The target is the phage antirepressor KilAC domain-containing protein from Staphylococcus aureus.

Target sequence: MDGQRYYTTTEIAKEYELQARQLNKLLINEKVVVKDRCGYRLTTHNRERGLERVFVTTFMRSDGTPDESHSLKWTETGKQFIENLLESKGFEKGV

Starting binder sequence: SDVYDEVLEMARKSPELRNIFVQMVQQHGVPMSKEELESYLDSKGGAKELKRRLKQEPGIDDLMNHIGDLFDSLANQ

A model of the two together, with the target as the first chain:
């Protein structure tokens, strides 16, 4: 529908030879995202700037109760924002 | 250890997390039955072979990171 390219944190982290968990930890430390029960989401300050989209996945708990988890993905703008942040901290893309 | 090792170990030890793991892997489109996935989890050295098989699937790294984050959240409830 929207045709926009989305990037995962894993894809971005790989370009800098980082694990996704390492990048997420940095993003939490820099107050870009928070992690709650459902997954990662942007802090209030960073929302509505076209940086991300949240995708919802549902699953069934063992007691039959439905539950959900959220997958945060980045727009091209969001990817550039993360790259600028990483480079400001001295990280470089791999060759 | 990487996220694959963590997820597979948690799924091996917890019936609830195993059920979630199977659901999410199958929803992703991995062509493995529940019985096949559990056979890998329950066999000696099977987690290593399952990791190898999963890494052949498109987008699986993203899924495994997602499952790992979910499992961490569920364990901290």
């Amino acid at each position: 529908m929207d045709g926009q390219r989305y990037y995962t944190t894993t894809e971005i982290a790989k370009e800098y030879e980082l694990q996704a968990r390492q990048l997420n930890k940095l993003l939490i430390n820099e107050k870009v995202v928070v992690k709650d029960r459902c997954g990662y989401r942007l802090t209030t300050h960073n929302r509505e700037r076209g940086l991300e989209r949240v995708f919802v996945t549902t699953f069934m708990r063992s007691d039959g109760t439905p539950d959900e988890s959220h997958s945060l993905k980045w727009t091209e703008t969001g990817k550039q924002f993360i790259e600028n942040l990483l480079e400001s901290k001295g990280f470089e893309k791999g060759v | 250890s990487d996220v694959y090792d963590e997820v597979l170990e948690m799924a091996r030890k917890s019936p609830e997390l195993r059920n979630i793991f199977v659901q999410m892997v199958q929803q992703h489109g991995v062509p493995m039955s529940k019985e096949e996935l559990e056979s890998y989890l329950d066999s000696k050295g099977g987690a290593k072979e399952l990791k190898r098989r999963l890494k052949q699937e498109p987008g699986i790294d993203d899924l495994m990171n997602h499952i790992g984050d979910l499992f961490d959240s569920l364990a901290n409830q």

All structures here are predictions, and every statement about binding rests on computed assessment of their interfaces rather than on measurement.

The first variant, S73N, alters a serine in binder helix 5 that rests against target Arg37. Predicted affinity is essentially unchanged, and the starting design remains the current lead. The asparagine only grazes target Lys35 and Gly39, apparently exchanging one minor contact for others.

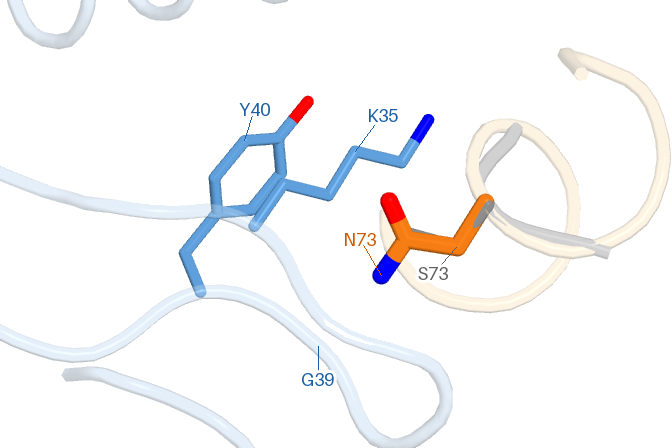
S73N beside target Lys35, Gly39 and Tyr40, with the old binder laid onto the new pose; in the close-ups, the old side chain is gray, the new one orange and target residues blue. In every panel, a dashed line is a polar contact in that particular model; the discussion ignores those that don't recur across predictions.

In the same helix, N65D replaces an asparagine that hydrogen bonds to target Thr10. The variant is predicted to bind better and becomes the current lead. Aspartate keeps that bond with nearly the same shape, so the gain probably comes from its charge, which may strengthen the bond and suit a target surface bearing Lys14 and Arg21.

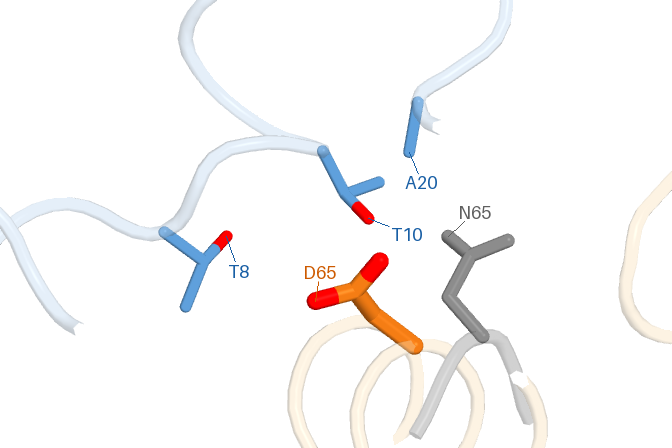
N65D with target Thr8, Thr10 and Ala20.

E16Q+I20Q changes binder helix 2, where Glu16 forms a salt bridge with target Arg61 and Ile20 lies against target Phe59. By the model, this variant is far less likely to bind, and it is discarded. No reliable bound arrangement emerges, so neither glutamine can be assigned contacts. Losing a charge pair and a hydrophobic contact together may leave the helix poorly anchored, though this variant cannot apportion the loss.

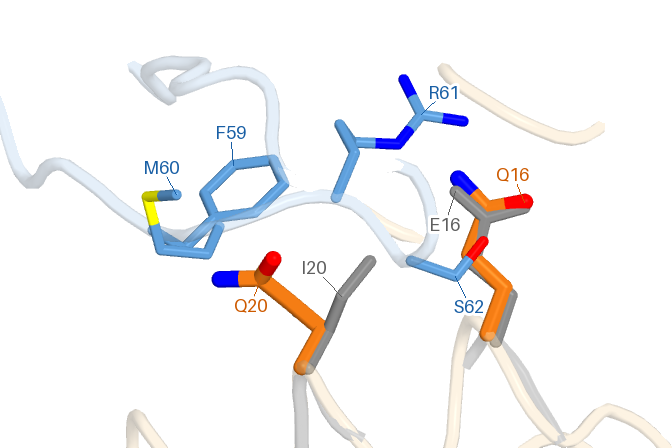
E16Q+I20Q laid onto the earlier design's pose, with target Phe59, Met60, Arg61 and Ser62.

G68L adds a side chain at a helix 5 glycine that has no consistent contact with the target. The modelled interface is about as good as before, and the mutation is not kept. Leucine merely brushes target Arg21, probably burying too little surface to matter.

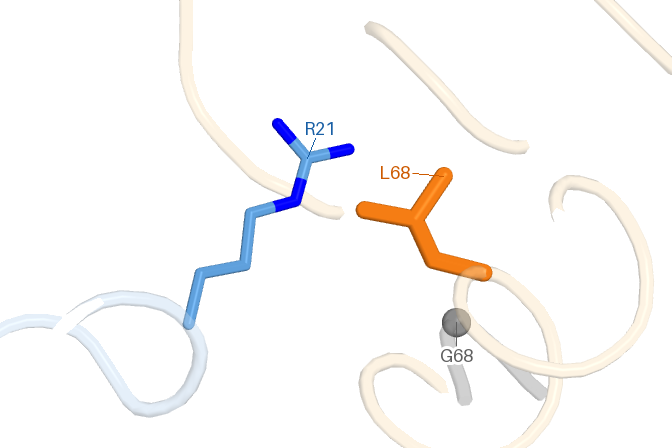
G68L with target Arg21.

N76E introduces a negative charge near the end of helix 5, where binder Asn76 likewise lacks a regular partner. Predicted affinity holds level, so the current lead stands. The glutamate also fails to engage the target, which suggests that added charge does little without a partner in reach.

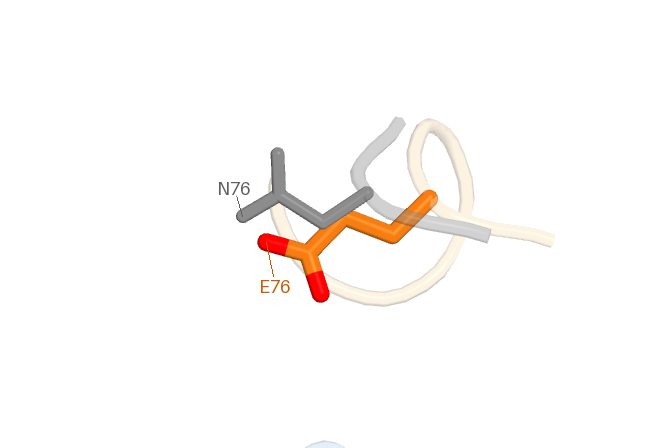
N76E, with the old binder laid onto the new pose and no target residue close enough to be drawn.

The next variant carries E16Q alone, neutralizing the glutamate that pairs with target Arg61. It is predicted to bind worse and is set aside. Glutamine loses the salt bridge and makes only glancing contact with target Ser62. Since the two side chains are similar in size, the charge appears to be what counts. The loss is smaller than with E16Q+I20Q, implying that I20Q adds to the damage in that pair.

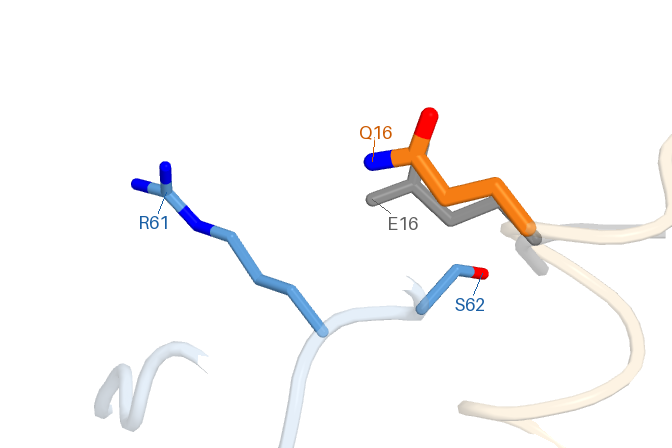
E16Q with target Arg61 and Ser62.

S73N is now tried in the background containing N65D, where binder Ser73 lightly touches target Lys35, Asp36 and Arg37. The variant is about as likely to bind, by the model, and serine is retained. Asparagine does form a hydrogen bond to the backbone of target Arg37, but such a bond at the edge of the interface may do little more than replace one to water.

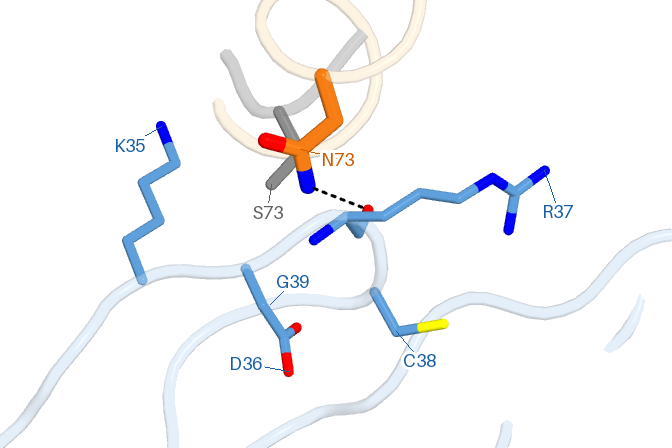
S73N with target Lys35, Asp36, Arg37, Cys38 and Gly39.

D62H replaces a helix 5 aspartate that sits against target Thr8 and hydrogen bonds to it. The modelled interface deteriorates, and the mutation is dropped. Histidine still touches Thr8 but no longer makes the hydrogen bond, perhaps because its larger ring cannot bring a polar atom into position in this space.

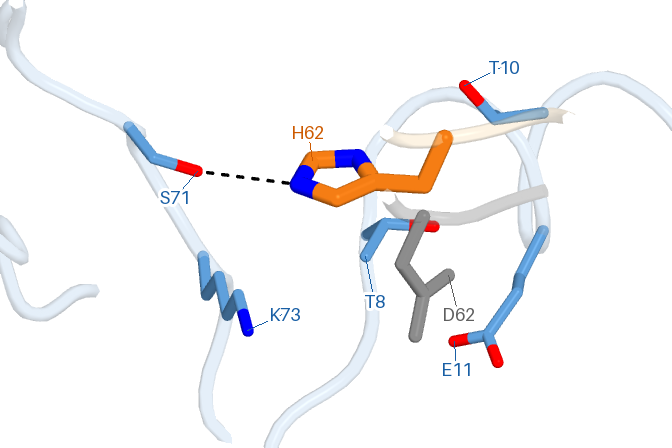
D62H with target Thr8, Thr10, Glu11, Ser71 and Lys73.

Q26N+Q77E combines a mutation at Gln26 in helix 2, which has no persistent target contact, with one at the binder's C-terminal Gln77, which just reaches target Arg37. Predicted affinity is higher, and both mutations pass into the current lead. Asn26 remains unengaged, whereas Glu77 forms salt bridges with target Arg37 and Arg61, despite lying near the like charge of target Asp67. These bridges are a plausible source of the gain, but neither mutation is tested alone.

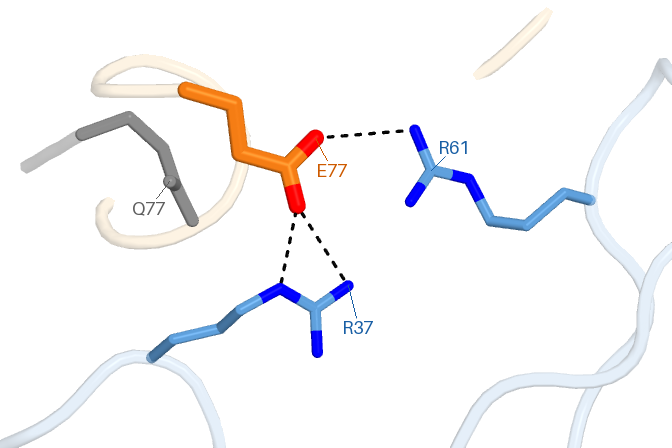
Q77E with target Arg37 and Arg61.

I20L+L70M alters two hydrophobic binder residues: Ile20 contacts target Phe59, while Leu70, from helix 5, contacts both Phe59 and Ser69. The pair is expected to reduce affinity greatly and is not carried forward. Both replacements keep those partners, and binder Glu16 gains contact with target Ser62, but binder Gln27 loses its hydrogen bond to the backbone of target Thr58. Altered shapes around Phe59 may shift the seating of helix 2, although the contribution of each mutation is unresolved.

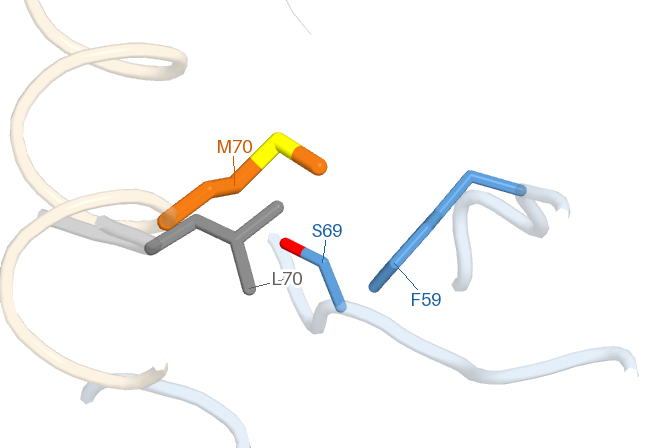
L70M with target Phe59 and Ser69.

With M24F, an aromatic ring replaces a helix 2 methionine lying against target Thr57. The modelled interface improves, making this variant the current lead. Phe24 keeps the Thr57 contact and extends to target Phe59, while binder Glu16 gains contact with target Ser62. The broad, rigid ring probably covers this exposed strand surface more fully than a flexible methionine, adding to the hydrophobic cluster formed by binder Ile20 and Leu70.

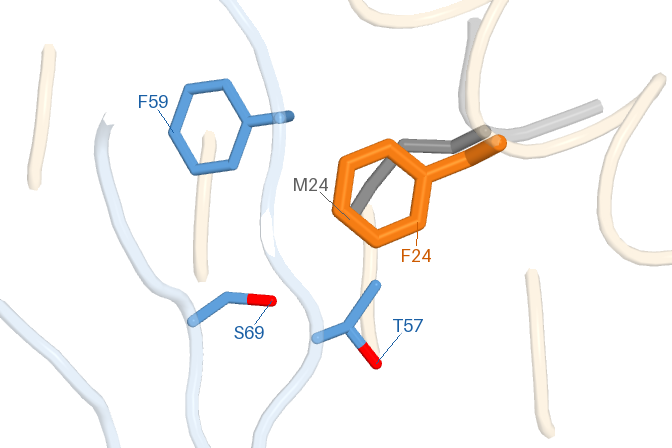
M24F with target Thr57, Phe59 and Ser69.

D61Y also introduces a ring, here in place of a helix 5 aspartate that lies along target Lys14 and forms a salt bridge with it. Predicted affinity is much lower, and Asp61 stays. The tyrosine rests on target Thr10 instead. The salt bridge from binder Glu6 to target Arg21 also disappears, as do the packing of binder Asp62 on target Thr10 and of binder Asp65 on target Ala20. The bulky neutral residue seems both to remove a charge pair and to unsettle the surrounding interface.

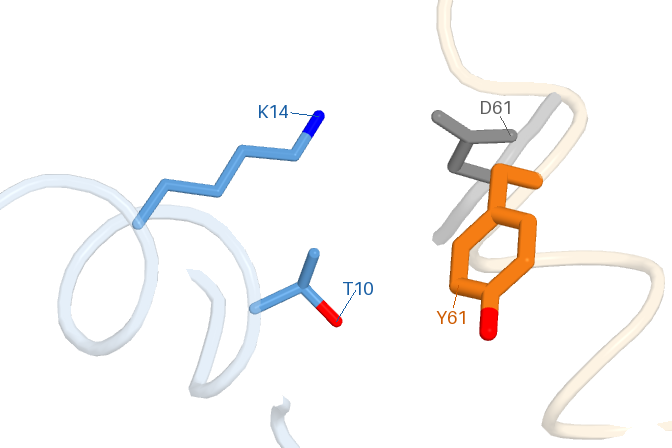
D61Y with target Thr10 and Lys14.

H66Q replaces a helix 5 histidine that hydrogen bonds to target Ser69 and leans on target Ser71. The variant is predicted to bind about equally well, leaving the current lead in place. Glutamine preserves the Ser69 bond but not the Ser71 contact. Elsewhere, binder Phe24 takes over from Leu70 in touching target Ser69, and binder Asp62 gains a hydrogen bond to target Thr10. These changes may offset one another, and the ring itself appears dispensable.

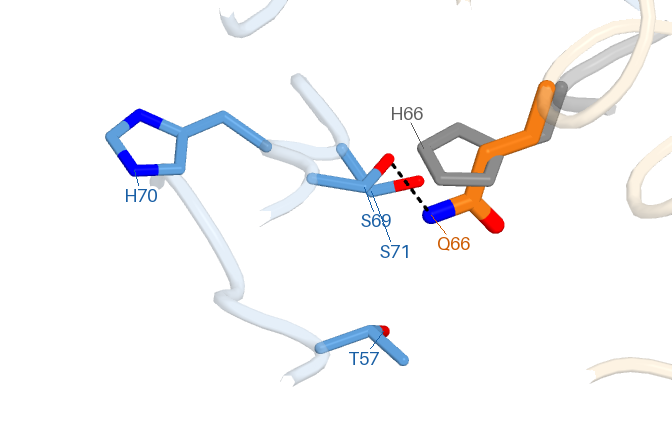
H66Q with target Thr57, Ser69, His70 and Ser71.

D65N restores the original asparagine at a position where the aspartate now hydrogen bonds to target Thr10 and touches target Ala20. This reversal is expected to reduce affinity and is not adopted. Asparagine keeps the Thr10 bond but loses the Ala20 contact, and a new bond from binder Asp62 to Thr10 evidently does not compensate. The preference for aspartate thus holds in two backgrounds, consistent with a benefit from its charge.

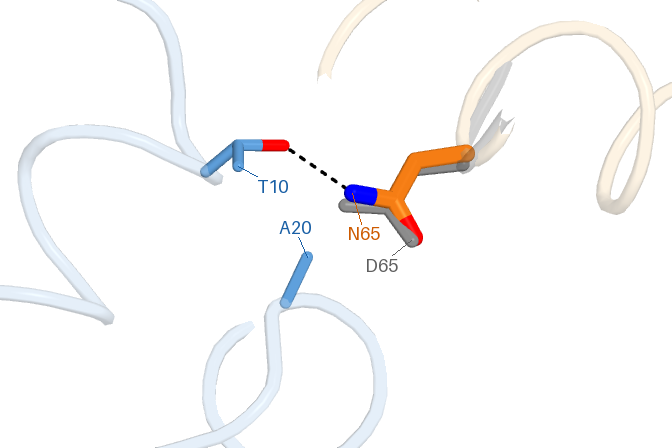
D65N with target Thr10 and Ala20.

D62S shortens the aspartate that hydrogen bonds to target Thr8, contacts Thr8 and Thr10, and sits close to the negative charge of target Glu11. By the model, the variant is more likely to bind, and it becomes the current lead. Serine gives up the Thr10 contact but retains both the bond and the packing with Thr8, without the repulsion from Glu11. Histidine also removes the negative charge yet fares worse, so the site seems to favor a neutral residue that is also small and able to keep the hydrogen bond.

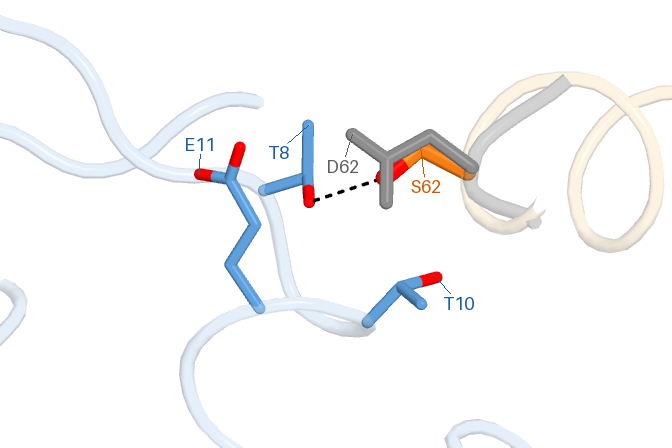
D62S with target Thr8, Thr10 and Glu11.

I20L on its own swaps the isoleucine against target Phe59 for its isomer. Predicted affinity is lower, so isoleucine is kept. Leucine still meets Phe59, but binder Glu16 loses a hydrogen bond to the backbone of target Ser62, and binder Leu70 loses contact with target Ser69. Since the two residues are similarly hydrophobic, the position of the branch probably matters for how the helices settle. This agrees with the result for I20L+L70M, without establishing what L70M does alone.

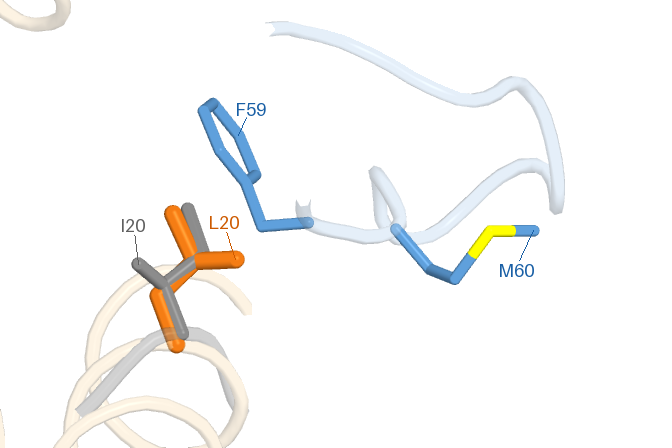
I20L with target Phe59 and Met60.

E6Y+D65Y replaces two acidic binder residues: Glu6 in helix 1, which forms a salt bridge with target Arg21, and Asp65, which hydrogen bonds to target Thr10 and fits against Thr10 and Ala20. The modelled interface deteriorates sharply, and neither mutation is retained. Tyr6 finds no lasting partner, and Tyr65 keeps only the Ala20 contact. The rings apparently offer little in return for the lost polar interactions, though the cost cannot be divided between them.

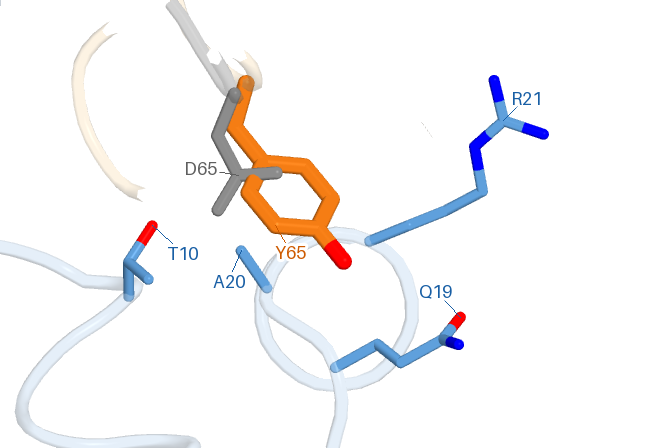
D65Y with target Thr10, Gln19, Ala20 and Arg21.

L70Y enlarges the leucine that contacts target Phe59 and Ser69. The variant is predicted to bind far worse and is rejected. Tyrosine keeps both contacts and adds a hydrogen bond to target Asp67. Binder Asn19 also gains a bond to the backbone of target Met60, and binder Glu77 is no longer close to Asp67. These seemingly favorable changes do not explain the result. One possibility is that the larger, more polar side chain fits poorly in the cluster around Phe59.

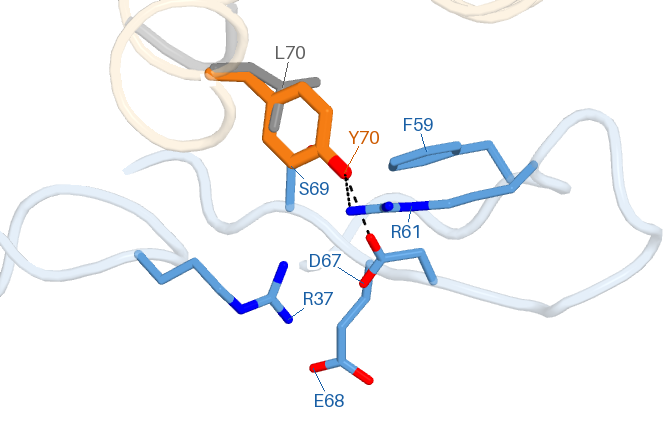
L70Y with target Arg37, Phe59, Arg61, Asp67, Glu68 and Ser69.

The best design overall carries M24F+Q26N+D62S+N65D+Q77E. Its interface is modelled with confidence, and its predicted affinity is much higher than that of the starting binder.

Final binder sequence: SDVYDEVLEMARKSPELRNIFVQFVNQHGVPMSKEELESYLDSKGGAKELKRRLKQEPGIDSLMDHIGDLFDSLANE

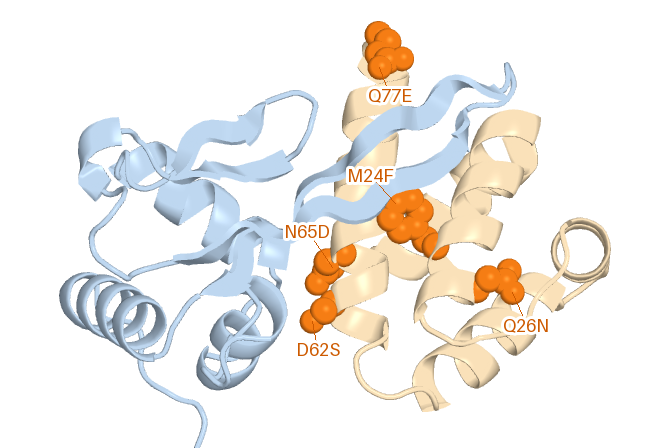
The whole final complex, with the target in pale blue, the binder in pale orange and side chains that differ from the start as orange spheres.

Against this target, the predictions favor a closely fitted hydrophobic cluster around target Phe59, with isoleucine at binder position 20, phenylalanine at 24 and leucine at 70. Alongside it, binder Gln23 and Gln27 hydrogen bond to the backbone of target Met60 and Thr58, although neither is varied here. Shape appears to matter as much as hydrophobicity, since leucine at 20 and tyrosine at 70 both keep their contacts yet lower predicted affinity.

Around this cluster, the predictions favor acidic side chains that reach the target's basic residues. Binder Glu16 pairs with target Arg61 and binder Asp61 with target Lys14, and each is supported by a single mutation. Binder Glu6, paired with target Arg21, and Glu77, paired with target Arg37 and Arg61, follow the same pattern but are tested only in combinations. At the target's threonines, binder position 65 favors aspartate facing Thr10, whereas position 62, facing Thr8 and close to Glu11, favors a small, neutral serine. Position 66 accepts either histidine or glutamine as a partner for target Ser69, and the mutations tried at 68, 73 and 76 make little difference. The changes to avoid, by the model, are neutralizing the paired acids, placing bulky rings at 61, 62 or 70, and replacing Ile20, even with a close relative.